The target is quinol monooxygenase YgiN from Cytophagales, or possibly one domain of it.

Target sequence: MALSTEQAFSQPKPQLVRMAQIVVDPAQLEAYNAALKEEIDASIRLEPGVLTLYAMSEKDNPTHITILEIYADSAAYKAHIQTPHFLKYKTGTKDMVTSLKLVETVPLIPGMKIKE

Starting nanobody, numbered sequentially along the chain: QVQLQESGGGLVQAGGSLTLSCAVSGLILVLDAVGWFRQAPGKEREFVAAIDLKRGRTYYTDSVKGRFTISRDNAKNTVFLQMNSLKPEDTAVYYCAASPQYDGDSPFLEIDVAYWGQGTQVTVSS

This is the structural model for those sequences.
């Protein structure tokens, strides 16, 4: 039995889900967090393909930051890393970031959304 | 904001050598990595080599290790691919690639490439 047109249209689409794991120079942590907030705020406001940039730090180790990143697709990610606000963040934080790890992930539940 | 221009491609006999160049211009400070990908006729584009611009670490796909060397000249903002002991299997269009987001400890993934050059043909005859 074929799905109805409305059900087919509402089926979840594969998203690009990644994590960035960042270690920040402790002396520059406040400045880094401000730059990250500015970049994330702009990204969410200006880029429909950026679905989530959820930044968090370890509770007892605030220089260790993870960003859960969800993009509509790989094209949205490629566009994101070329935006003026992302590039301003990269240039401005270049000497604040002591370690970066990019983790490719496979979504276990396709189409999962952060509830609002 | 970043532009990449390849040069140095051409026709070479098997066993020969060739040096590719990638001139990098524009907002270079945003970049974490520059590297090379290649695409043979009828095949998917594949990673060849990369250099981490912050630490200078280099990575190579297994099939080119020991034969290819990636290097940079910071004074000229140029990245080089020295290709020695060339094989017919190395025949491809070679693309310079750059990314503002690369962690230096993993393969340089095509998904992370933000900027591509136009490509330069390398042909290795038997």
């Amino acid at each position: 039995m074929a799905l109805s047109t409305e059900q087919a249209f509402s089926q979840p689409k594969p998203q690009l889900v990644r994590m960035a794991q960042i270690v920040v120079d402790p002396a520059q942590l406040e400045a880094y967090n401000a730059a990250l907030k500015e970049e994330i705020d702009a990204s969410i406001r200006l880029e429909p393909g950026v679905l989530t940039l959820y930044a968090m730090s370890e509770k007892d180790n605030p220089t260790h930051i993870t960003i859960l990143e969800i993009y509509a697709d790989s094209a949205a990610y490629k566009a994101h890393i070329q935006t003026p606000h992302f590039l301003k963040y990269k240039t401005g934080t270049k000497d604040m970031v002591t370690s970066l790890k990019l983790v490719e992930t496979v979504p276990l539940i396709p189409g999962m959304k952060i509830k609002e | 904001q970043v532009q990449l221009q390849e040069s140095g491609g051409g026709l070479v006999q098997a066993g020969g050598s060739l040096t590719l160049s990638c001139a990098v211009s524009g907002l270079i400070l945003v970049l974490d990595a520059v590297g090379w990908f290649r695409q043979a006729p009828g095949k998917e584009r594949e990673f060849v080599a990369a250099i981490d611009l912050k630490r200078g670490r280099t990575y190579y796909t297994d099939s080119v290790k020991g034969r290819f060397t990636i290097s940079r000249d910071n004074a000229k903002n140029t990245v080089f691919l020295q290709m020695n002991s060339l094989k017919p299997e190395d025949t491809a269009v070679y693309y310079c690639a750059a990314s503002p987001q690369y962690d230096g400890d993993s393969p340089f993934l095509e998904i992370d490439v933000a900027y591509w050059g136009q490509g330069t043909q390398v042909t290795v005859s038997s």

All structures and binding outcomes here come from computation, and none has been measured.

## Variant 1: Y115L

What happens when Y115L replaces a tyrosine in the binder's CDR3 loop with leucine? Predicted affinity decreases. Tyr115 rests against Gln82 on a target helix, whereas leucine only grazes that residue. A broad aromatic ring may cover the glutamine better than a shorter, branched side chain can. The starting design remains the parent, the design on which the next edits are made.

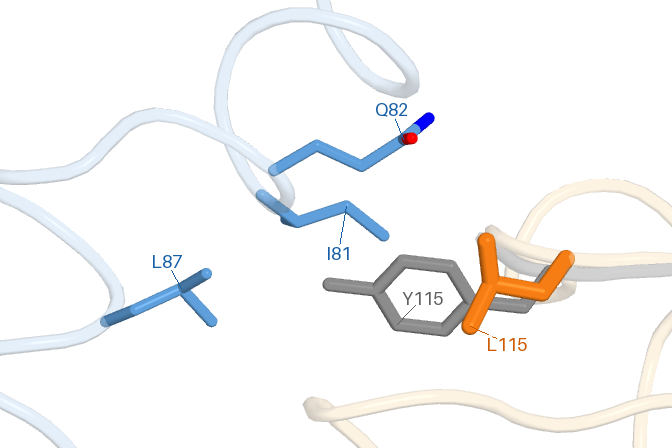
Y115L beside target Ile81, Gln82 and Leu87, with the old side chain in gray, the new one in orange and target residues in blue. These views use one predicted model apiece and draw its polar contacts as dashes; only those that persist from model to model count as bonds in the text.

## Variant 2: Y102P

How does the binder respond to a proline in CDR3, through Y102P? It is expected to be a weaker binder. Tyr102 only brushes Leu100 and Leu102 on a target strand, and proline keeps a faint contact with Leu102.

The larger changes are next door: binder Gln101 trades its hydrogen bond to target Lys90 for one to Tyr77, and binder Asp103 loses its packing against target Lys101. Proline restricts the backbone and may reshape the loop, a cost that new CDR1 contacts with target Lys94 apparently do not repay. The edit is dropped.

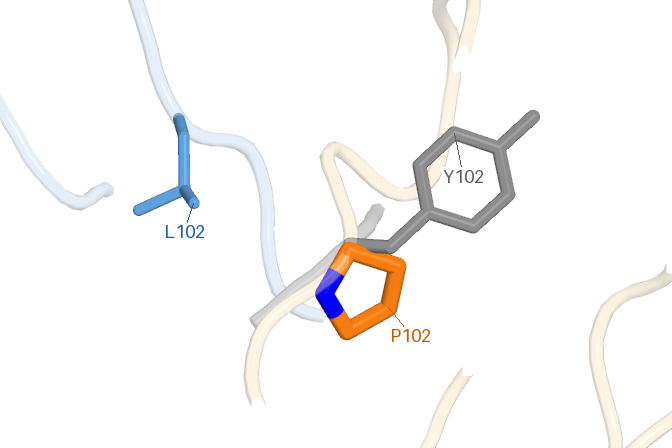
Y102P shown with target Leu102.

## Variant 3: Q101V and I111L

What do the CDR3 edits Q101V and I111L do together? Predicted affinity increases. Binder Gln101 lies against target Phe86 and Leu102 and hydrogen-bonds to Lys90. Valine gives up that bond but adds Ile81 to its packing partners, placing a nonpolar side chain among nonpolar neighbours.

Binder Leu111 keeps isoleucine's contacts with target Leu16 and Ser74, reaches Tyr77, and makes a backbone hydrogen bond to Lys78. Nearby, binder Asp112 gains packing and a hydrogen bond with target Tyr77. A closer fit along this helix plausibly explains the gain, though neither edit can be credited alone. Both are carried forward in the new parent.

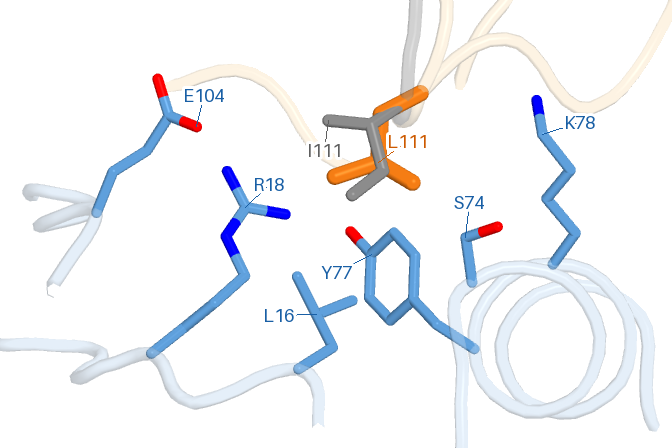
I111L among target Leu16, Arg18, Ser74, Tyr77, Lys78 and Glu104.

## Variant 4: D112Q and Y115F

What follows when D112Q removes a charge from CDR3 and Y115F removes a hydroxyl? Predicted affinity is about the same. Binder Asp112 forms a salt bridge with target Arg18 and both touches and hydrogen-bonds to Tyr77, while glutamine makes only glancing contacts there. Binder Tyr115 is only loosely engaged in this parent, as is the phenylalanine that replaces it.

Fresh packing of binder Val30 against target Lys90, and of binder Leu111 against target Lys78, may offset the losses, but the contacts do not fully explain the result. Neither edit is kept.

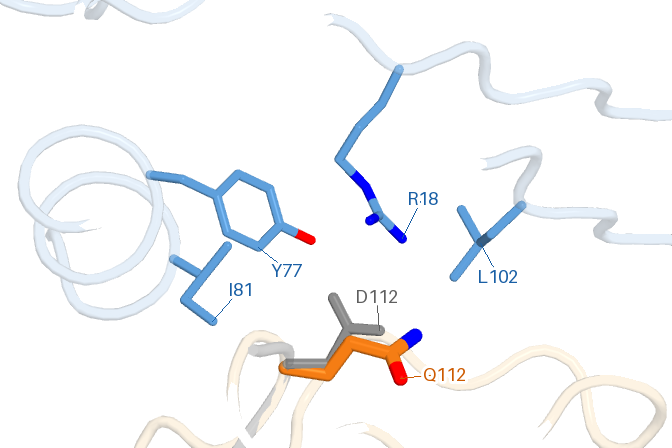
D112Q with target Arg18, Tyr77, Ile81 and Leu102.

## Variant 5: P100M and D103V

How does CDR3 fare with P100M and D103V? This variant is expected to be a weaker binder. Methionine preserves what binder Pro100 does, lying against target Ile81, Phe86 and Leu87 with a backbone hydrogen bond to Lys90. Binder Asp103 runs along target Leu100, Lys101 and Leu102 and hydrogen-bonds to the backbone of Leu102, but valine holds no lasting contact.

Binder Val101 also slips away from target Ile81 and Phe86. Losing a polar anchor on the strand is a likely cause, although the methionine could contribute by unsettling the loop. The parent is unchanged.

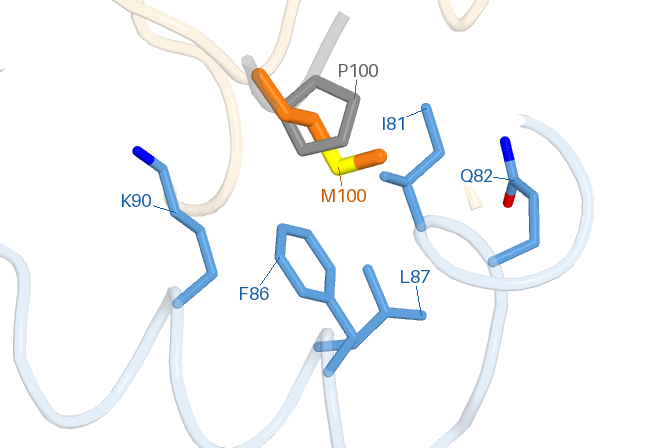
P100M with target Ile81, Gln82, Phe86, Leu87 and Lys90.

## Variant 6: V30A

What is the effect of shortening a CDR1 side chain with V30A? The variant is expected to be a stronger binder. Alanine sits against target Leu87 just as valine does, and binder Leu27 now joins it there. The smaller side chain may let CDR1 settle around this helical leucine, so that trimming one residue brings another into contact. V30A joins Q101V and I111L in the parent.

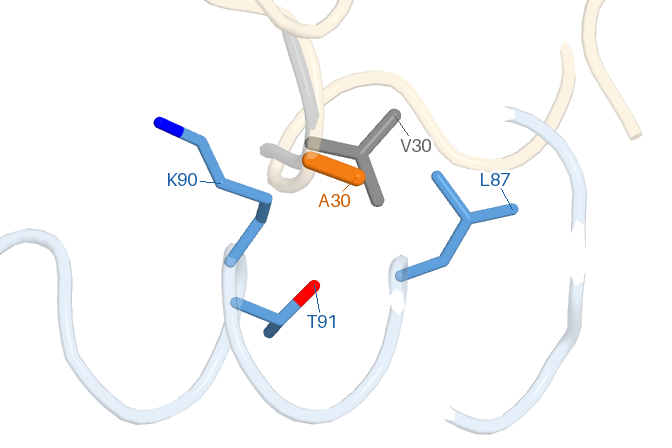
V30A beside target Leu87, Lys90 and Thr91.

## Variant 7: L29A

What does a similar trim, L29A, do one position earlier in CDR1? Predicted affinity holds roughly steady. Binder Leu29 only skims target Thr91 and Lys94, and with alanine the backbone forms a hydrogen bond to Lys94. The leucine side chain seems to contribute little, and the new bond brings no evident net gain. The parent keeps Leu29.

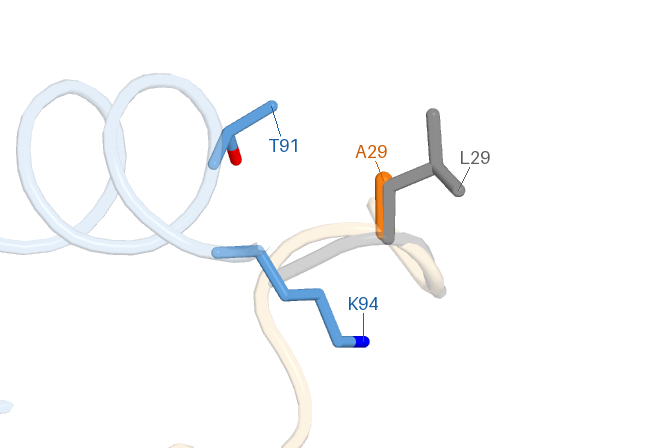
L29A near target Thr91 and Lys94.

## Variant 8: S106Q

How does a longer polar side chain in CDR3, from S106Q, affect the design? There is no clear change in predicted affinity. Binder Ser106 has no persistent contact with the target, and glutamine just reaches target Leu102. The position probably lies too far toward the margin for that extra length to matter. The edit is not carried forward.

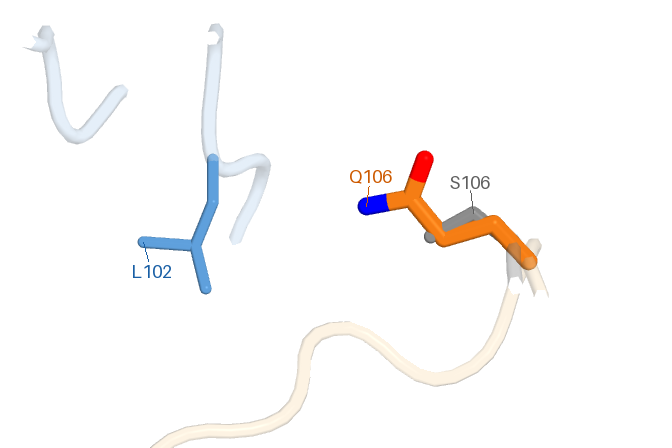
S106Q shown with target Leu102.

## Variant 9: Y102W

What comes of enlarging the aromatic ring in CDR3 with Y102W? The variant is expected to bind about as well as the parent. Like tyrosine, tryptophan makes only light contact with target Leu100 and Leu102. Taken with the proline variant, this suggests that backbone shape matters more at binder position 102 than ring size does. Tyr102 stays.

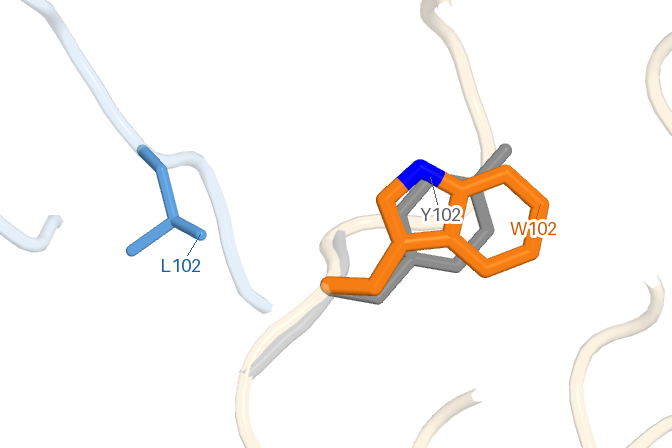
Y102W shown with target Leu102.

## Variant 10: D103I and D112S

What happens when D103I and D112S replace two CDR3 aspartates at once? Predicted affinity decreases sharply. Binder Ile103 still meets target Leu102, but lacks the aspartate's hydrogen bond to that backbone and its contacts with Leu100 and Lys101. Binder Ser112 retains neither the salt bridge to target Arg18 nor the hold on Tyr77.

The backbone hydrogen bonds from binder Leu111 and Val113 to target Lys78 also vanish. Since glutamine at 112 was tolerated alongside Y115F, the lost salt bridge is unlikely to be the whole explanation; loosening the loop from both strand and helix may be what hurts. Both edits are discarded.

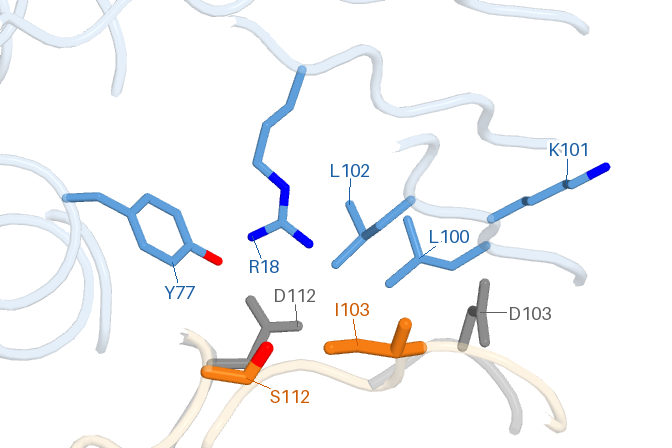
D112S and D103I with target Arg18, Tyr77, Leu100, Lys101 and Leu102.

## Variant 11: L29V

How does the binder take a compact, branched residue in CDR1, through L29V? Predicted affinity stays about level. Valine settles against target Thr91, which binder Leu29 only grazes. As with alanine, an added contact here makes no clear difference, suggesting that this end of the site contributes little. The parent stands.

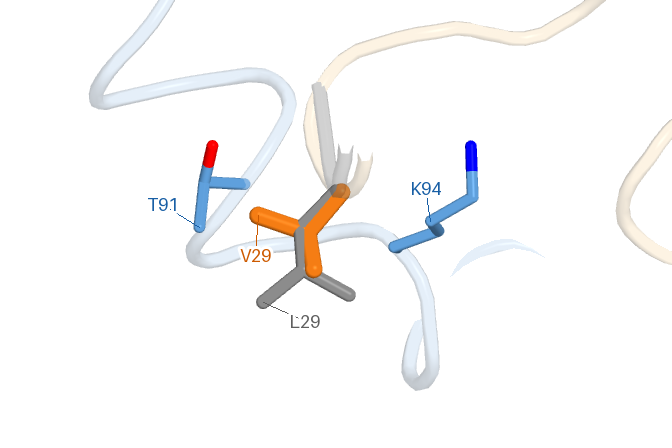
L29V near target Thr91 and Lys94.

## Variant 12: P100I and L111E

What results from pairing P100I with L111E in CDR3? The variant is expected to be a much weaker binder. Binder Ile100 keeps proline's contacts with target Ile81 and Leu87 and the backbone hydrogen bond to Lys90, but packs against Lys90 in place of Phe86. Binder Glu111 abandons leucine's seat among target Leu16, Ser74 and Tyr77, and only brushes Arg18 and Lys78.

Binder Ala30 also leaves target Leu87, and binder Leu109 leaves target Glu104. Two packing sites appear to be disturbed together, and this variant cannot apportion the cost. Neither edit is kept.

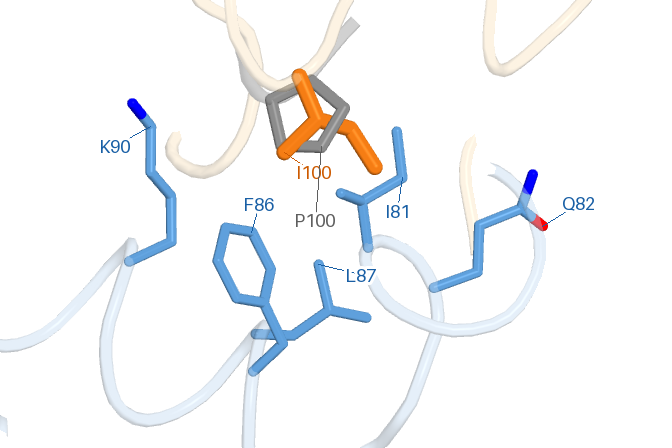
P100I with target Ile81, Gln82, Phe86, Leu87 and Lys90.

## Variant 13: L29I and S99A

What do L29I in CDR1 and S99A in CDR3 do in combination? Predicted affinity decreases. Binder Ile29 gains packing against target Thr91 and a backbone hydrogen bond to Lys94, while Ala99 loses serine's faint contact with target Ile81.

Beyond the edited sites, binder Pro100 lets go of target Phe86 and Leu87, and binder Ala30 also loses Leu87. Because other edits at 29 were neutral, Ser99 may be helping to position the loop, though S99A is not tested alone. The parent is retained.

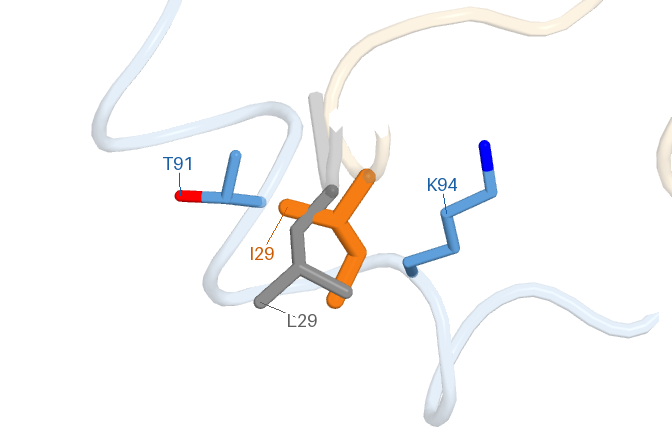
L29I near target Thr91 and Lys94.

## Variant 14: R55G and L111E

How does the design fare with R55G in CDR2 and L111E in CDR3? It is expected to be a weaker binder. Binder Arg55 hydrogen-bonds to the backbone of target Thr98, a strand contact that glycine cannot reach. Glu111 only skims target Ser74, Tyr77 and Lys78.

Around it, binder Glu110 and Val113 lose their backbone hydrogen bonds to target Lys78, and binder Asp112 loses its bond to target Tyr77. Either edit could contribute, and both are set aside.

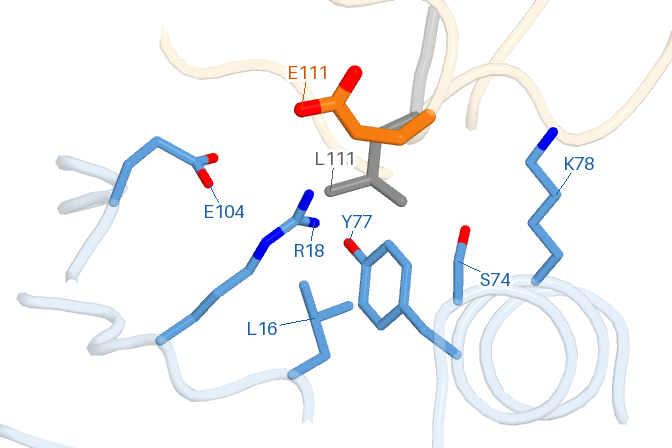
L111E among target Leu16, Arg18, Ser74, Tyr77, Lys78 and Glu104.

## Variant 15: V113T and A114V

What happens when V113T and A114V alter neighbouring CDR3 residues? Predicted affinity decreases. Binder Val114 adds target Lys78 to alanine's contacts with Ile81 and Gln82. However, Thr113 lacks the backbone hydrogen bond that Val113 makes to target Lys78, and binder Leu111 loses its bond to the same lysine.

Extra bulk at 114 or added polarity at 113 may shift the backbone against the helix, costing more than the new packing returns. The parent does not change.

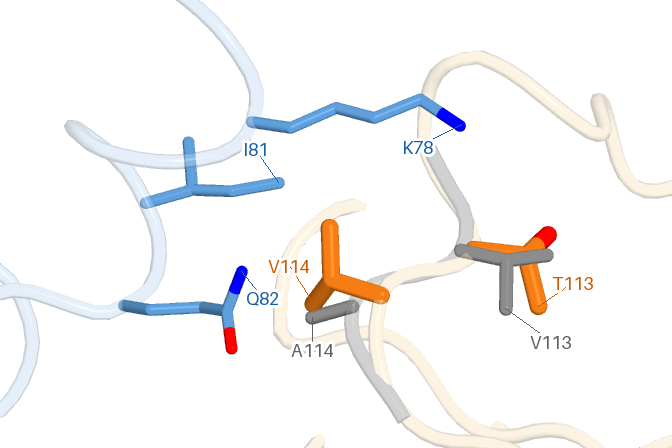
A114V and V113T with target Lys78, Ile81 and Gln82.

## Variant 16: L111E

What does L111E do on its own? The variant is expected to be a weaker binder. Leucine's packing against target Leu16, Ser74 and Tyr77 disappears along with its backbone hydrogen bond to Lys78, and the glutamate lies near target Glu104, a like charge. Binder Asp112 and Val113 also lose their hydrogen bonds to target Tyr77 and Lys78, respectively.

This edit is therefore enough to lower predicted affinity. Lost packing is common to every Glu111 variant, which makes it a likelier general cause than the repulsion seen here. Leu111 stays.

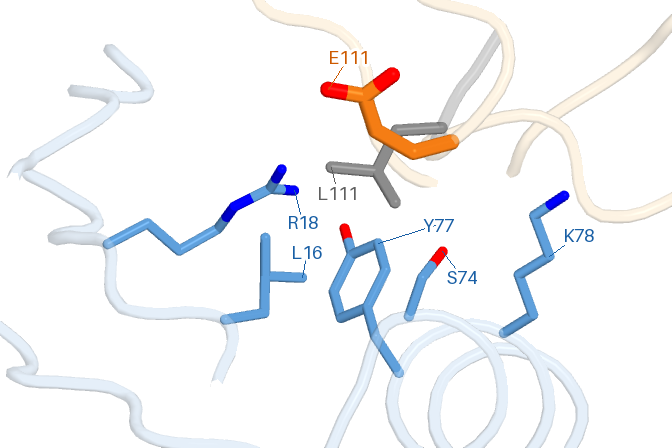
L111E with target Leu16, Arg18, Ser74, Tyr77 and Lys78.

## Variant 17: S99V and A114S

How does CDR3 respond to S99V together with A114S? Predicted affinity decreases. Binder Val99 loses serine's light touch on target Ile81. Ser114 stays against target Gln82 and makes a backbone hydrogen bond to it, but gives up alanine's contact with Ile81.

Binder Leu27, Ala30 and Pro100 all lose target Leu87, while Leu27 and Leu29 pick up target Thr91. This resembles the variant containing S99A and again hints at a supporting role for Ser99, although A114S may share the cost. Neither edit is kept.

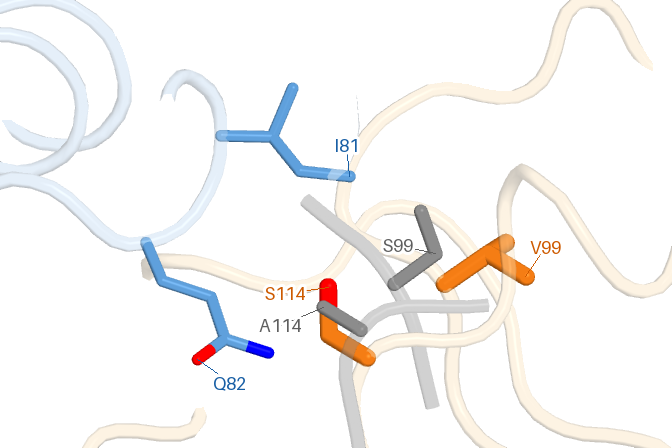
A114S and S99V beside target Ile81 and Gln82.

## The resulting design

The best design overall is variant 6, carrying V30A, Q101V and I111L. It is expected to be a much stronger binder than the starting nanobody, and its interface is predicted with confidence.

Its sequence: QVQLQESGGGLVQAGGSLTLSCAVSGLILALDAVGWFRQAPGKEREFVAAIDLKRGRTYYTDSVKGRFTISRDNAKNTVFLQMNSLKPEDTAVYYCAASPVYDGDSPFLELDVAYWGQGTQVTVSS

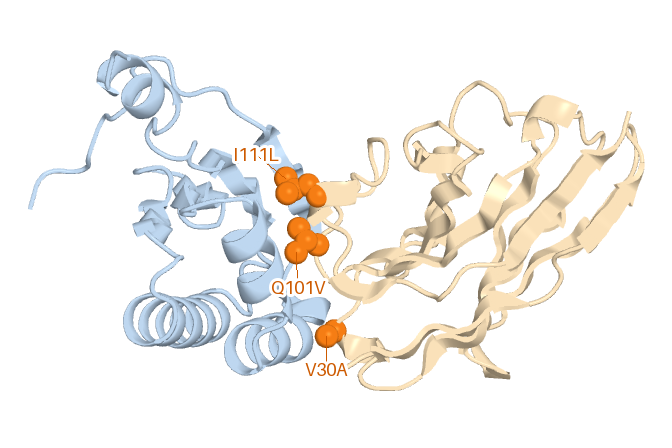
The whole final complex, with the target in pale blue, the binder in pale orange and side chains that differ from the start as orange spheres.

## What this target wants from a binder

The predictions favor compact nonpolar side chains over the target's Ile81, Phe86, Leu87 and Leu102. Binder Pro100 and Val101 cover this patch from CDR3, while a small Ala30 shares target Leu87 with binder Leu27. Position 111 favors a nonpolar residue such as leucine against target Leu16, Ser74 and Tyr77, with the surrounding backbone hydrogen-bonded to Lys78.

Polar contacts frame this packing. Binder Asp103 and Arg55 bond to the target backbone at Leu102 and Thr98, and binder Asp32 and Asp112 pair with target Lys90 and Arg18, although the charge at 112 appears replaceable in at least one combination. Binder positions 29 and 106 tolerate the single edits tried, and 102 accepts tyrosine or tryptophan.

The predictions disfavor glutamate at 111, proline at 102 and leucine at 115. They also lean toward keeping Ser99, Pro100, Asp103, Val113 and Ala114, with less certainty because these were changed only in pairs. Above all, they favor holding the contacts around target Leu87 and Lys78 over adding new ones at Thr91 and Lys94.